# A nanobody against a Nocardioides NTF2 family protein

Target, a nuclear transport factor 2 (NTF2) family protein from Nocardioides, or possibly one domain of it: MTDLPPDLLPDLPPVVAAYVAADAGTDLDAFVALFAETAVVVDDGRTFSGREGVRSWKAQTTSEFTYETSLVSHERLAAGQHRVVGHLTGDFPGGEVDLTYTFVIAEEVIERLEIDA

Starting nanobody, 122 residues: QVQLVESGGGLVQPGGSLRLSCAASGFIYSILAMGWYRQAPGKQRELVARFRVGGGIRYADSVKGRFTISGDNAKNTVYLQMNSLKPEDTAVYYCNAKARLDPDTPVPEEYWGQGTQVTVSS

Co-folded model of the target and the binder:
């Protein structure tokens, strides 16, 4: 589950594919390393700053829900800015949902990620 | 229009357990988050437990290890299993959902239930 087949989404930045793979894995250090030291994540109205903030955000998982993510579309909004839609399936209520990710990427790391914003 | 309906509240002794349910009704395209908040008299409403699809589950520190949020992927229903209840858990418990009602809705909306009372007293 560490590999994502990105050939269905032309021009997808490699760090986005790495994000999806690392998000599915258990290596928190590898996940955090995809982000800039000054990165910002905005998720569900909450803001997490820096790599420590990203670590805290990712660590907030439990075993009650599991999911798989398939990337289904990609749009470049501007230089370094990408909107990606992921289709999630799992054991959460409703069983499926589409999430919109807005990535700001510079120098092959994530500087900002907004989810469903 | 979506309605959230809570059930399962009641009076329970300290150390007891309750299981709350929240069912979402109406046409729903997708649910992005669901969870539970509570409000005790004289206090602000506070998060108890909330899952966000793709973002994990958050629990208030005061309930970690005692409360568990769960759901059913075939239904628009979320549950809160509350164990080892304490008098300080006494509150009205509200269900919350963030959802889109159709695929063309650009911004998901927040929905709240009317609440269910949980009272922990000897």
């Amino acid at each position: 589950m560490t590999d994502l087949p990105p050939d269905l989404l032309p021009d997808l930045p490699p760090v986005v594919a790495a994000y999806v793979a690392a998000d599915a894995g258990t290596d928190l250090d590898a996940f955090v390393a995809l982000f800039a030291e000054t990165a910002v994540v905005v998720d569900d109205g909450r803001t997490f700053s820096g790599r420590e903030g990203v670590r805290s955000w990712k660590a907030q998982t439990t075993s009650e829900f599991t999911y798989e993510t398939s990337l289904v579309s990609h749009e470049r909004l501007a230089a370094g800015q990408h909107r990606v839609v992921g289709h999630l399936t799992g054991d959460f209520p409703g069983g499926e949902v589409d999430l919109t990710y807005t990535f700001v990427i510079a120098e092959e790391v994530i500087e900002r990620l907004e989810i469903d914003a | 229009q979506v309605q959230l309906v809570e059930s399962g509240g009641g009076l329970v002794q300290p150390g007891g357990s309750l299981r709350l349910s929240c069912a979402a009704s109406g046409f729903i395209y997708s649910i992005l988050a669901m969870g539970w908040y509570r409000q005790a008299p004289g206090k602000q409403r506070e998060l108890v437990a909330r899952f966000r699809v793709g973002g994990g589950i958050r629990y208030a520190d005061s309930v970690k290890g005692r409360f568990t949020i769960s759901g059913d992927n075939a239904k628009n229903t979320v549950y809160l299993q509350m164990n080892s209840l304490k008098p300080e858990d006494t509150a009205v418990y509200y269900c919350n959902a963030k959802a889109r009602l159709d695929p063309d809705t650009p911004v998901p909306e927040e929905y709240w239930g009317q609440g269910t009372q949980v009272t922990v007293s000897s």

The site combined a charged patch (target Asp43, Asp44 and Arg46) with a hydrophobic one (target Phe65, Leu88, Phe92, Pro93 and Val97). All structures and binding effects here were predicted by computation, and none was measured. Numbering is sequential along each chain, without an antibody scheme. Mutations were made in the binder, and each variant was compared with the template, the best design up to that point.

## CDR2 and neighbouring CDR1

Ile57 to Leu, in CDR2, left the predicted stability of the complex about the same. Leucine kept isoleucine's contact with target Phe65 and also reached target Glu64, a conservative swap that did not displace the template.

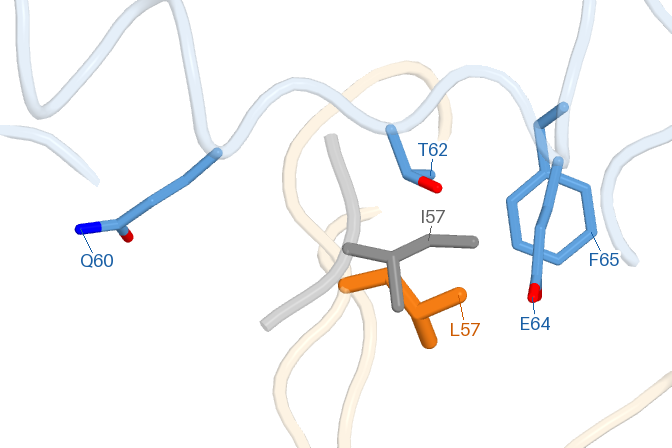
Ile57 to Leu, with the old side chain gray, the new one orange, and target Gln60, Thr62, Glu64 and Phe65 blue. In every panel, a dashed line is a polar contact in that particular model; the text follows the consensus of the predictions, so the two can differ.

Gly56 to Asp with Ile57 to Gly was also predicted to be roughly neutral, and was not kept. Gly56 had only grazed the target, whereas aspartate formed a salt bridge with target Arg46, a backbone hydrogen bond to Asp43, and contacts with Phe48 and Trp57. Position 57 lost target Phe65, so gains and losses may have cancelled.

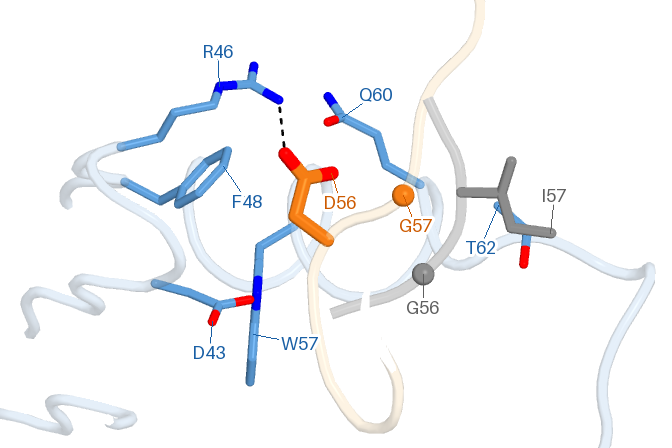
Gly56 to Asp and Ile57 to Gly near target Asp43, Arg46, Phe48 and Trp57, with the old binder laid onto the new pose.

Gly54 to Lys was predicted to destabilize the complex severely. The glycine backbone had hydrogen-bonded to target Tyr67, and the variant could not be placed reliably. This part of CDR2 may have lacked room for a long side chain.

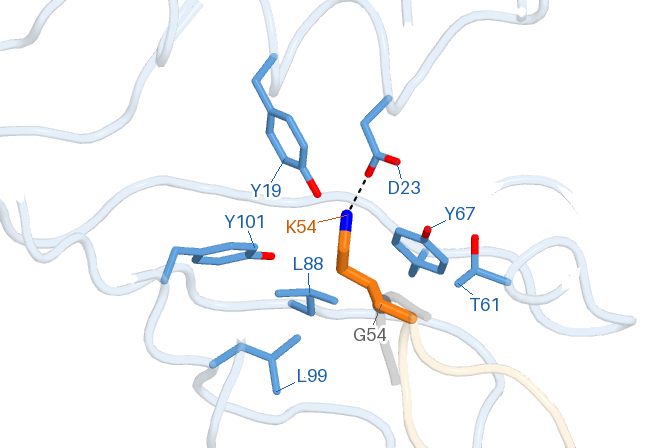
Gly54 to Lys among target Asp23, Tyr67, Leu88 and Leu99.

Destabilization was predicted for Arg52 to His. This CDR2 arginine had formed a salt bridge with target Asp43 and lain against Asp44 and Ile115. The variant's pose was uncertain, but histidine, shorter and mostly neutral, would probably pair poorly with the aspartates.

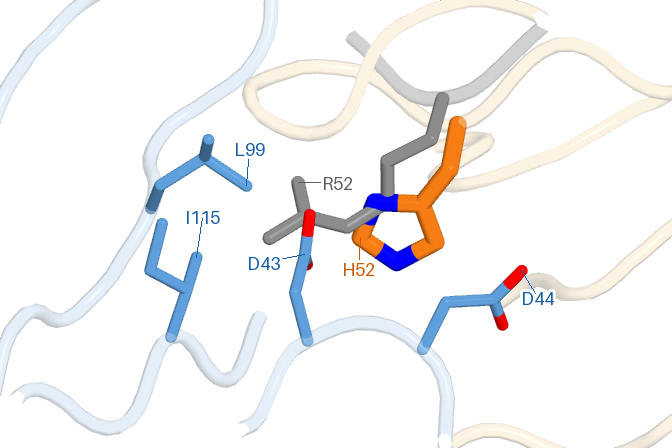
Arg52 to His beside target Asp43, Asp44 and Ile115.

Arg50 to Leu brought a large predicted destabilization. Arginine had formed a salt bridge with target Asp44, which leucine cannot do. No dependable pose emerged, so the lost charge pair was a likely rather than demonstrated cause.

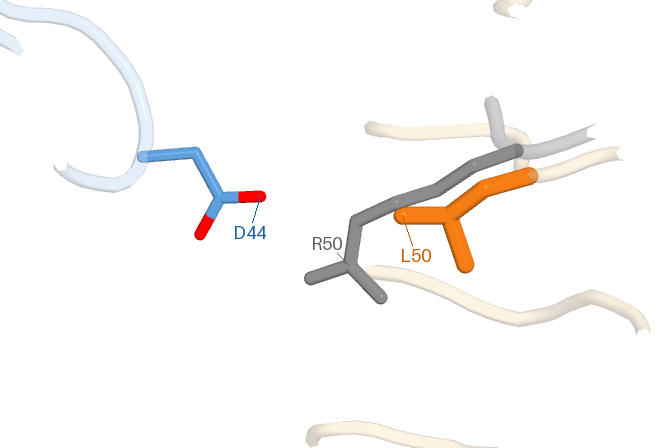
Arg50 to Leu opposite target Asp44.

Gly54 to Leu was predicted to destabilize the complex, though less than lysine had. Again no trustworthy pose replaced the one with the hydrogen bond to target Tyr67. With both a charged and a nonpolar residue disfavored, glycine's small size or backbone freedom seemed to matter.

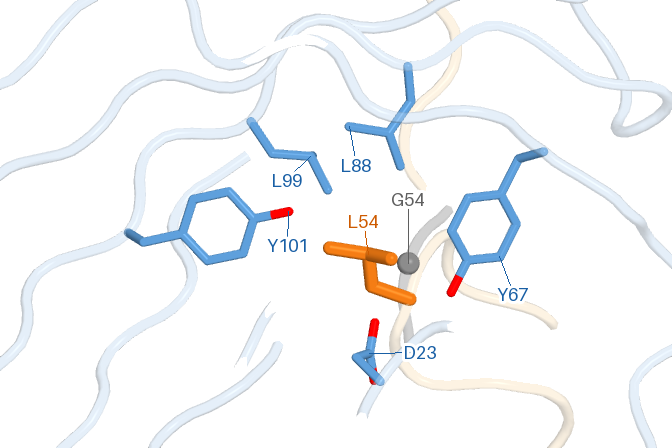
Gly54 to Leu near target Tyr67, Leu88, Leu99 and Tyr101.

Together, Tyr29 to Asp in CDR1 and Val53 to Tyr in CDR2 were predicted to destabilize the complex. Tyr29 had brushed target Asp98, while Val53 had nestled against target Leu88, Phe92 and Val97. Repulsion at the first position or crowding at the second was plausible, but the pose was unreliable and neither mutation was tried alone.

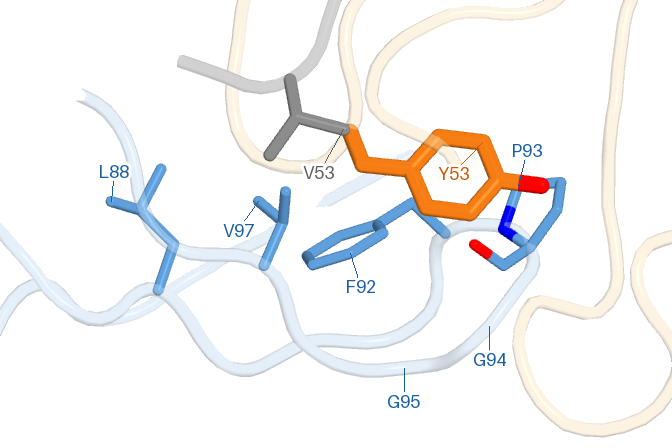
Val53 to Tyr near target Leu88, Phe92 and Val97, with the variant laid onto the earlier design's pose.

## CDR3 at the target's C terminus

Pro108 to Phe was predicted to stabilize the complex and became the template. Proline had hardly reached target Asp116, whereas the ring rested on target Val97 and Ala117. Binder Ile31 also gained target Pro93 and Gly94, while binder Leu32 lost target Leu99 and binder Gly54 lost its bond to target Tyr67. Added nonpolar contact may have helped, although the wider rearrangement blurred the cause.

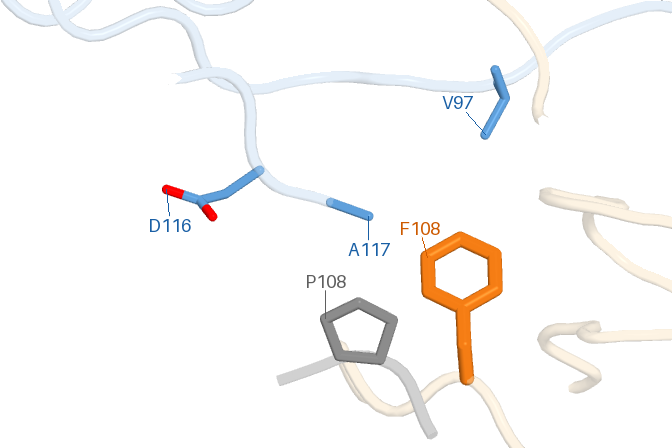
Pro108 to Phe beside target Val97, Asp116 and Ala117.

## CDR2 along the charged patch

Gly55 to Lys gave a predicted destabilization. Glycine had sat at the fringe of target Asp43, Gln60 and Thr61. Lysine lay against target Trp57 without forming a salt bridge, and binder Ile31 lost target Pro93 and Gly94. Although polar contacts returned elsewhere, the long side chain may have shifted the binder unfavorably.

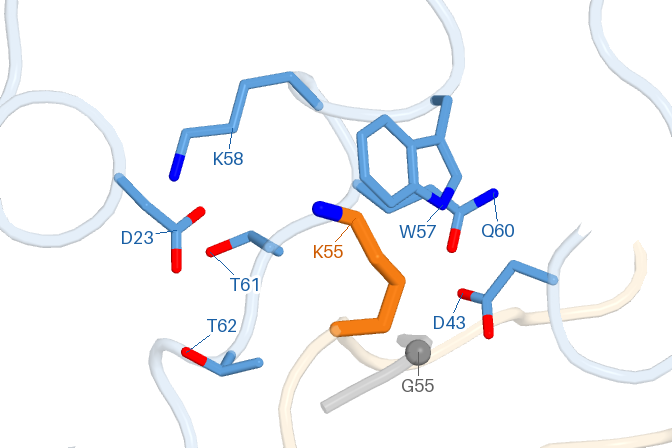
Gly55 to Lys among target Asp43, Trp57, Gln60 and Thr61.

The pair Ile57 to Tyr and Arg58 to Asp was predicted to destabilize the complex. Isoleucine had by then been touching target Ser63, and tyrosine added a hydrogen bond to it and a contact with target Phe65. Aspartate turned a like-charge approach to target Arg46 into a salt bridge. These apparent gains did not explain the result.

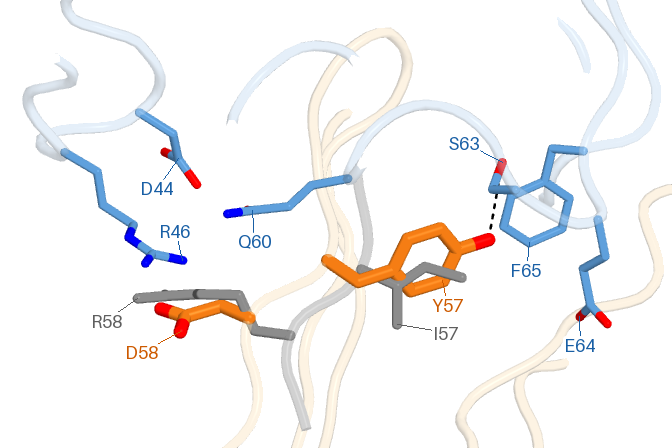
Ile57 to Tyr and Arg58 to Asp near target Arg46, Ser63 and Phe65.

With Gly55 to Asp, the predicted destabilization was severe. No reliable pose was found, but a carboxylate in glycine's place would sit near target Asp43 and probably be repelled.

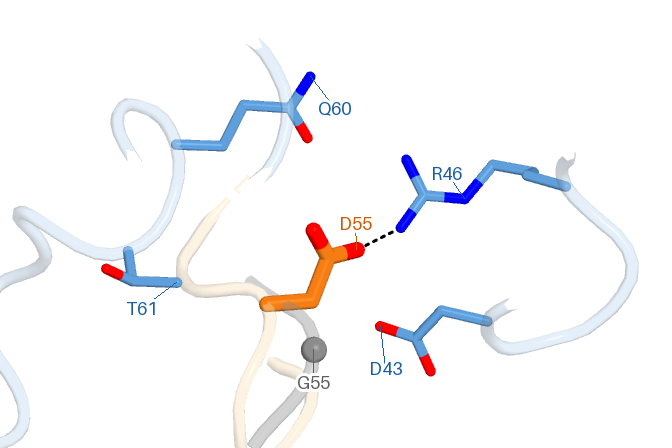
Gly55 to Asp near target Asp43, Arg46, Gln60 and Thr61.

Gly55 to Ser was predicted to stabilize the complex and was carried forward. Where glycine had made only glancing contact, serine hydrogen-bonded to target Asp43 and touched Asp44. Binder Arg52 moved its salt bridge from target Asp43 to Asp44, and binder Arg58 gained a hydrogen bond to that residue's backbone. A small, neutral donor seemed to fit where lysine was too long and aspartate carried an unsuitable charge.

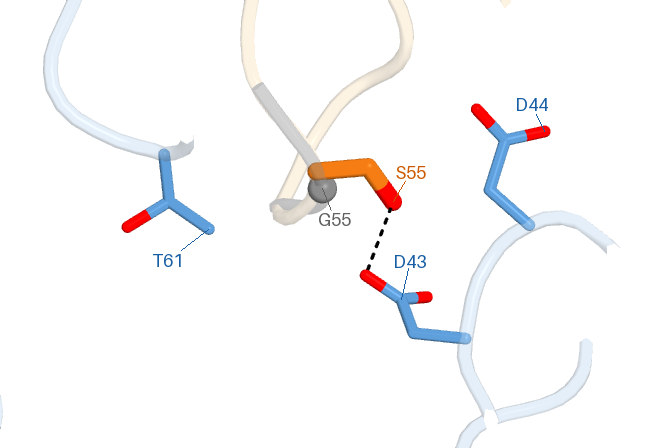
Gly55 to Ser beside target Asp43, Asp44 and Thr61.

Ile57 to Thr with Tyr59 to Trp yielded a predicted stabilization, and both entered the template. Threonine only skimmed target Ser63, where isoleucine had packed, and neither residue at position 59 held a lasting contact. Binder Arg52 regained its salt bridge with target Asp43, while a few packing contacts elsewhere disappeared. The benefit may have been indirect and could not be assigned to either mutation.

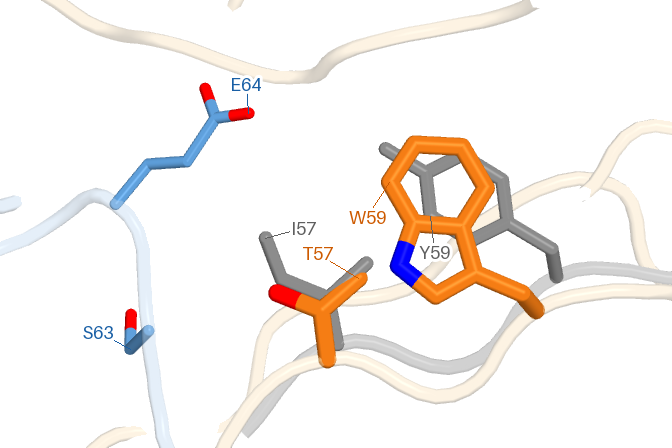
Ile57 to Thr and Tyr59 to Trp with target Ser63 and Glu64.

## The interface rim and the Asp44 contacts

Pro103 to Glu, in CDR3, made no clear difference to predicted stability and was dropped. Neither residue engaged the target consistently, so the new charge apparently had nothing there to attract or repel.

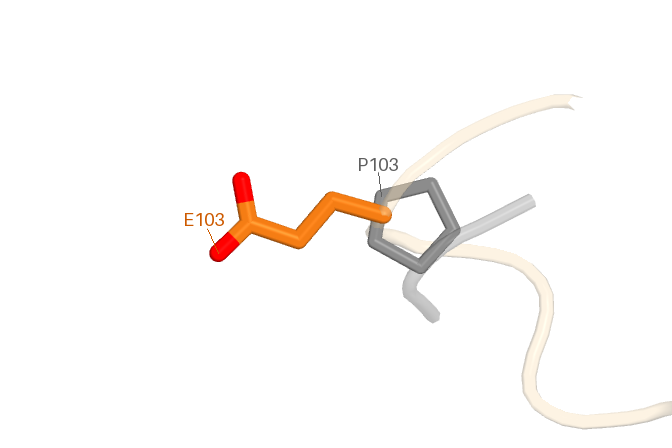
Pro103 to Glu, with no target residue close enough to be drawn.

Met34 to Ile in CDR1, together with Thr105 to Val in CDR3, was predicted to stabilize the complex and became the template. Isoleucine made less contact with target Pro93 than methionine had, position 105 had no persistent contact before or after, and binder Arg58 lost a salt bridge with target Asp44. The contacts left this gain unexplained.

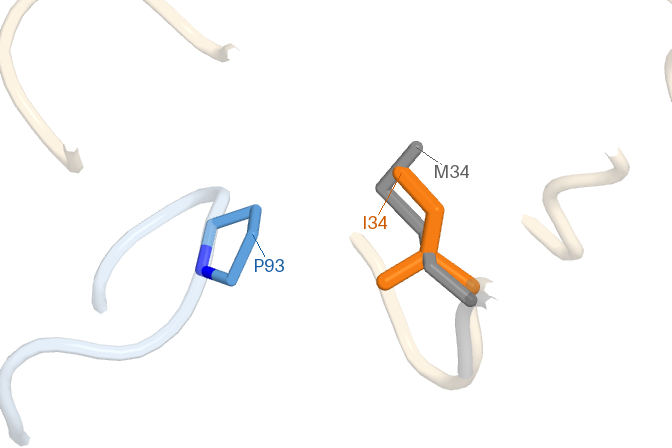
Met34 to Ile beside target Pro93.

Reverting Phe108 to Pro was predicted to neither stabilize nor destabilize the complex appreciably, so phenylalanine stayed. Proline kept target Ala117 but lost Val97. Binder Leu32 and Gly54 recovered their contacts with target Leu99 and Tyr67, while binder Ile31 lost target Pro93 and Gly94. The ring's earlier advantage thus seemed to depend on the surrounding sequence.

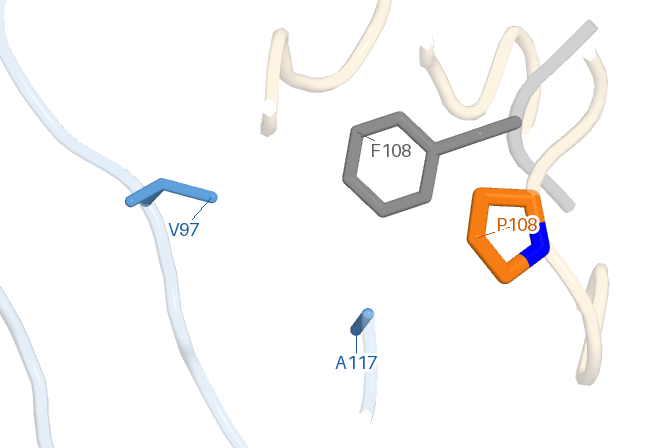
Phe108 to Pro beside target Val97 and Ala117.

Arg50 to Lys with Arg58 to Ser, both in CDR2, was predicted to destabilize the complex. Lysine preserved the salt bridge with target Asp44, but serine gave up most of arginine's packing against target Arg46, and binder Arg52 lost its bridge to target Asp43. The charge network may have weakened, though neither mutation could be singled out.

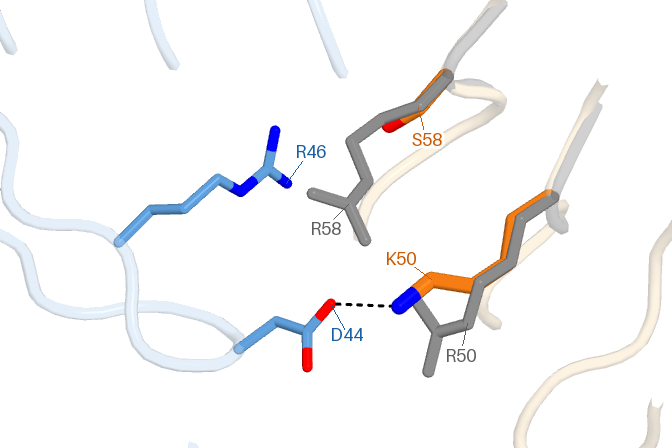
Arg50 to Lys and Arg58 to Ser facing target Asp44 and Arg46.

## What the target favors

The best design carried Met34 to Ile, Gly55 to Ser, Ile57 to Thr, Tyr59 to Trp, Thr105 to Val and Pro108 to Phe. It was predicted to form a much more stable complex than the starting nanobody, with a confidently modelled interface.

Final sequence: QVQLVESGGGLVQPGGSLRLSCAASGFIYSILAIGWYRQAPGKQRELVARFRVGSGTRWADSVKGRFTISGDNAKNTVYLQMNSLKPEDTAVYYCNAKARLDPDVPVFEEYWGQGTQVTVSS

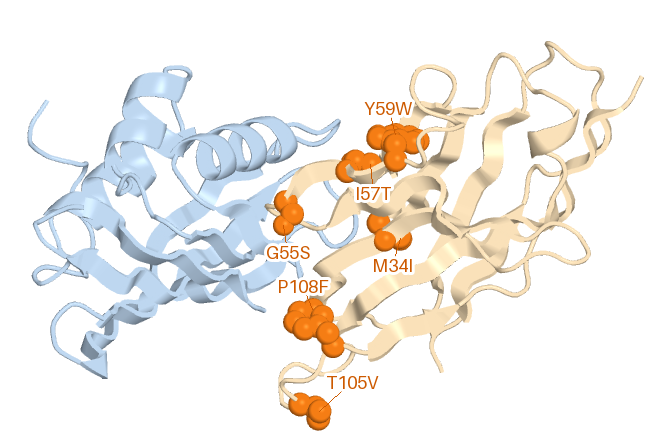
The whole final complex, with the target pale blue, the binder pale orange and side chains that differ from the start as orange spheres.

The predictions favored an interface carried by CDR2. Target Asp43 and Asp44 were best met by arginines at binder positions 50 and 52 and a small, neutral hydrogen-bond donor, serine, at 55. The hydrophobic patch was covered by binder Phe51, against target Phe65 and Phe92, and by the compact binder Val53, against target Leu88, Phe92 and Val97. Binder Ile31 and Phe108 added nonpolar contact at the rim, although proline served about as well at 108 in the final background.

The predictions argued against replacing binder Gly54 with a large residue, putting lysine or aspartate at 55, or removing the positive charge at 50 or 52. More tentatively, they favored retaining binder Val53 and Arg58, since every paired mutation that replaced either fared worse, even when it relieved the like-charge approach to target Arg46.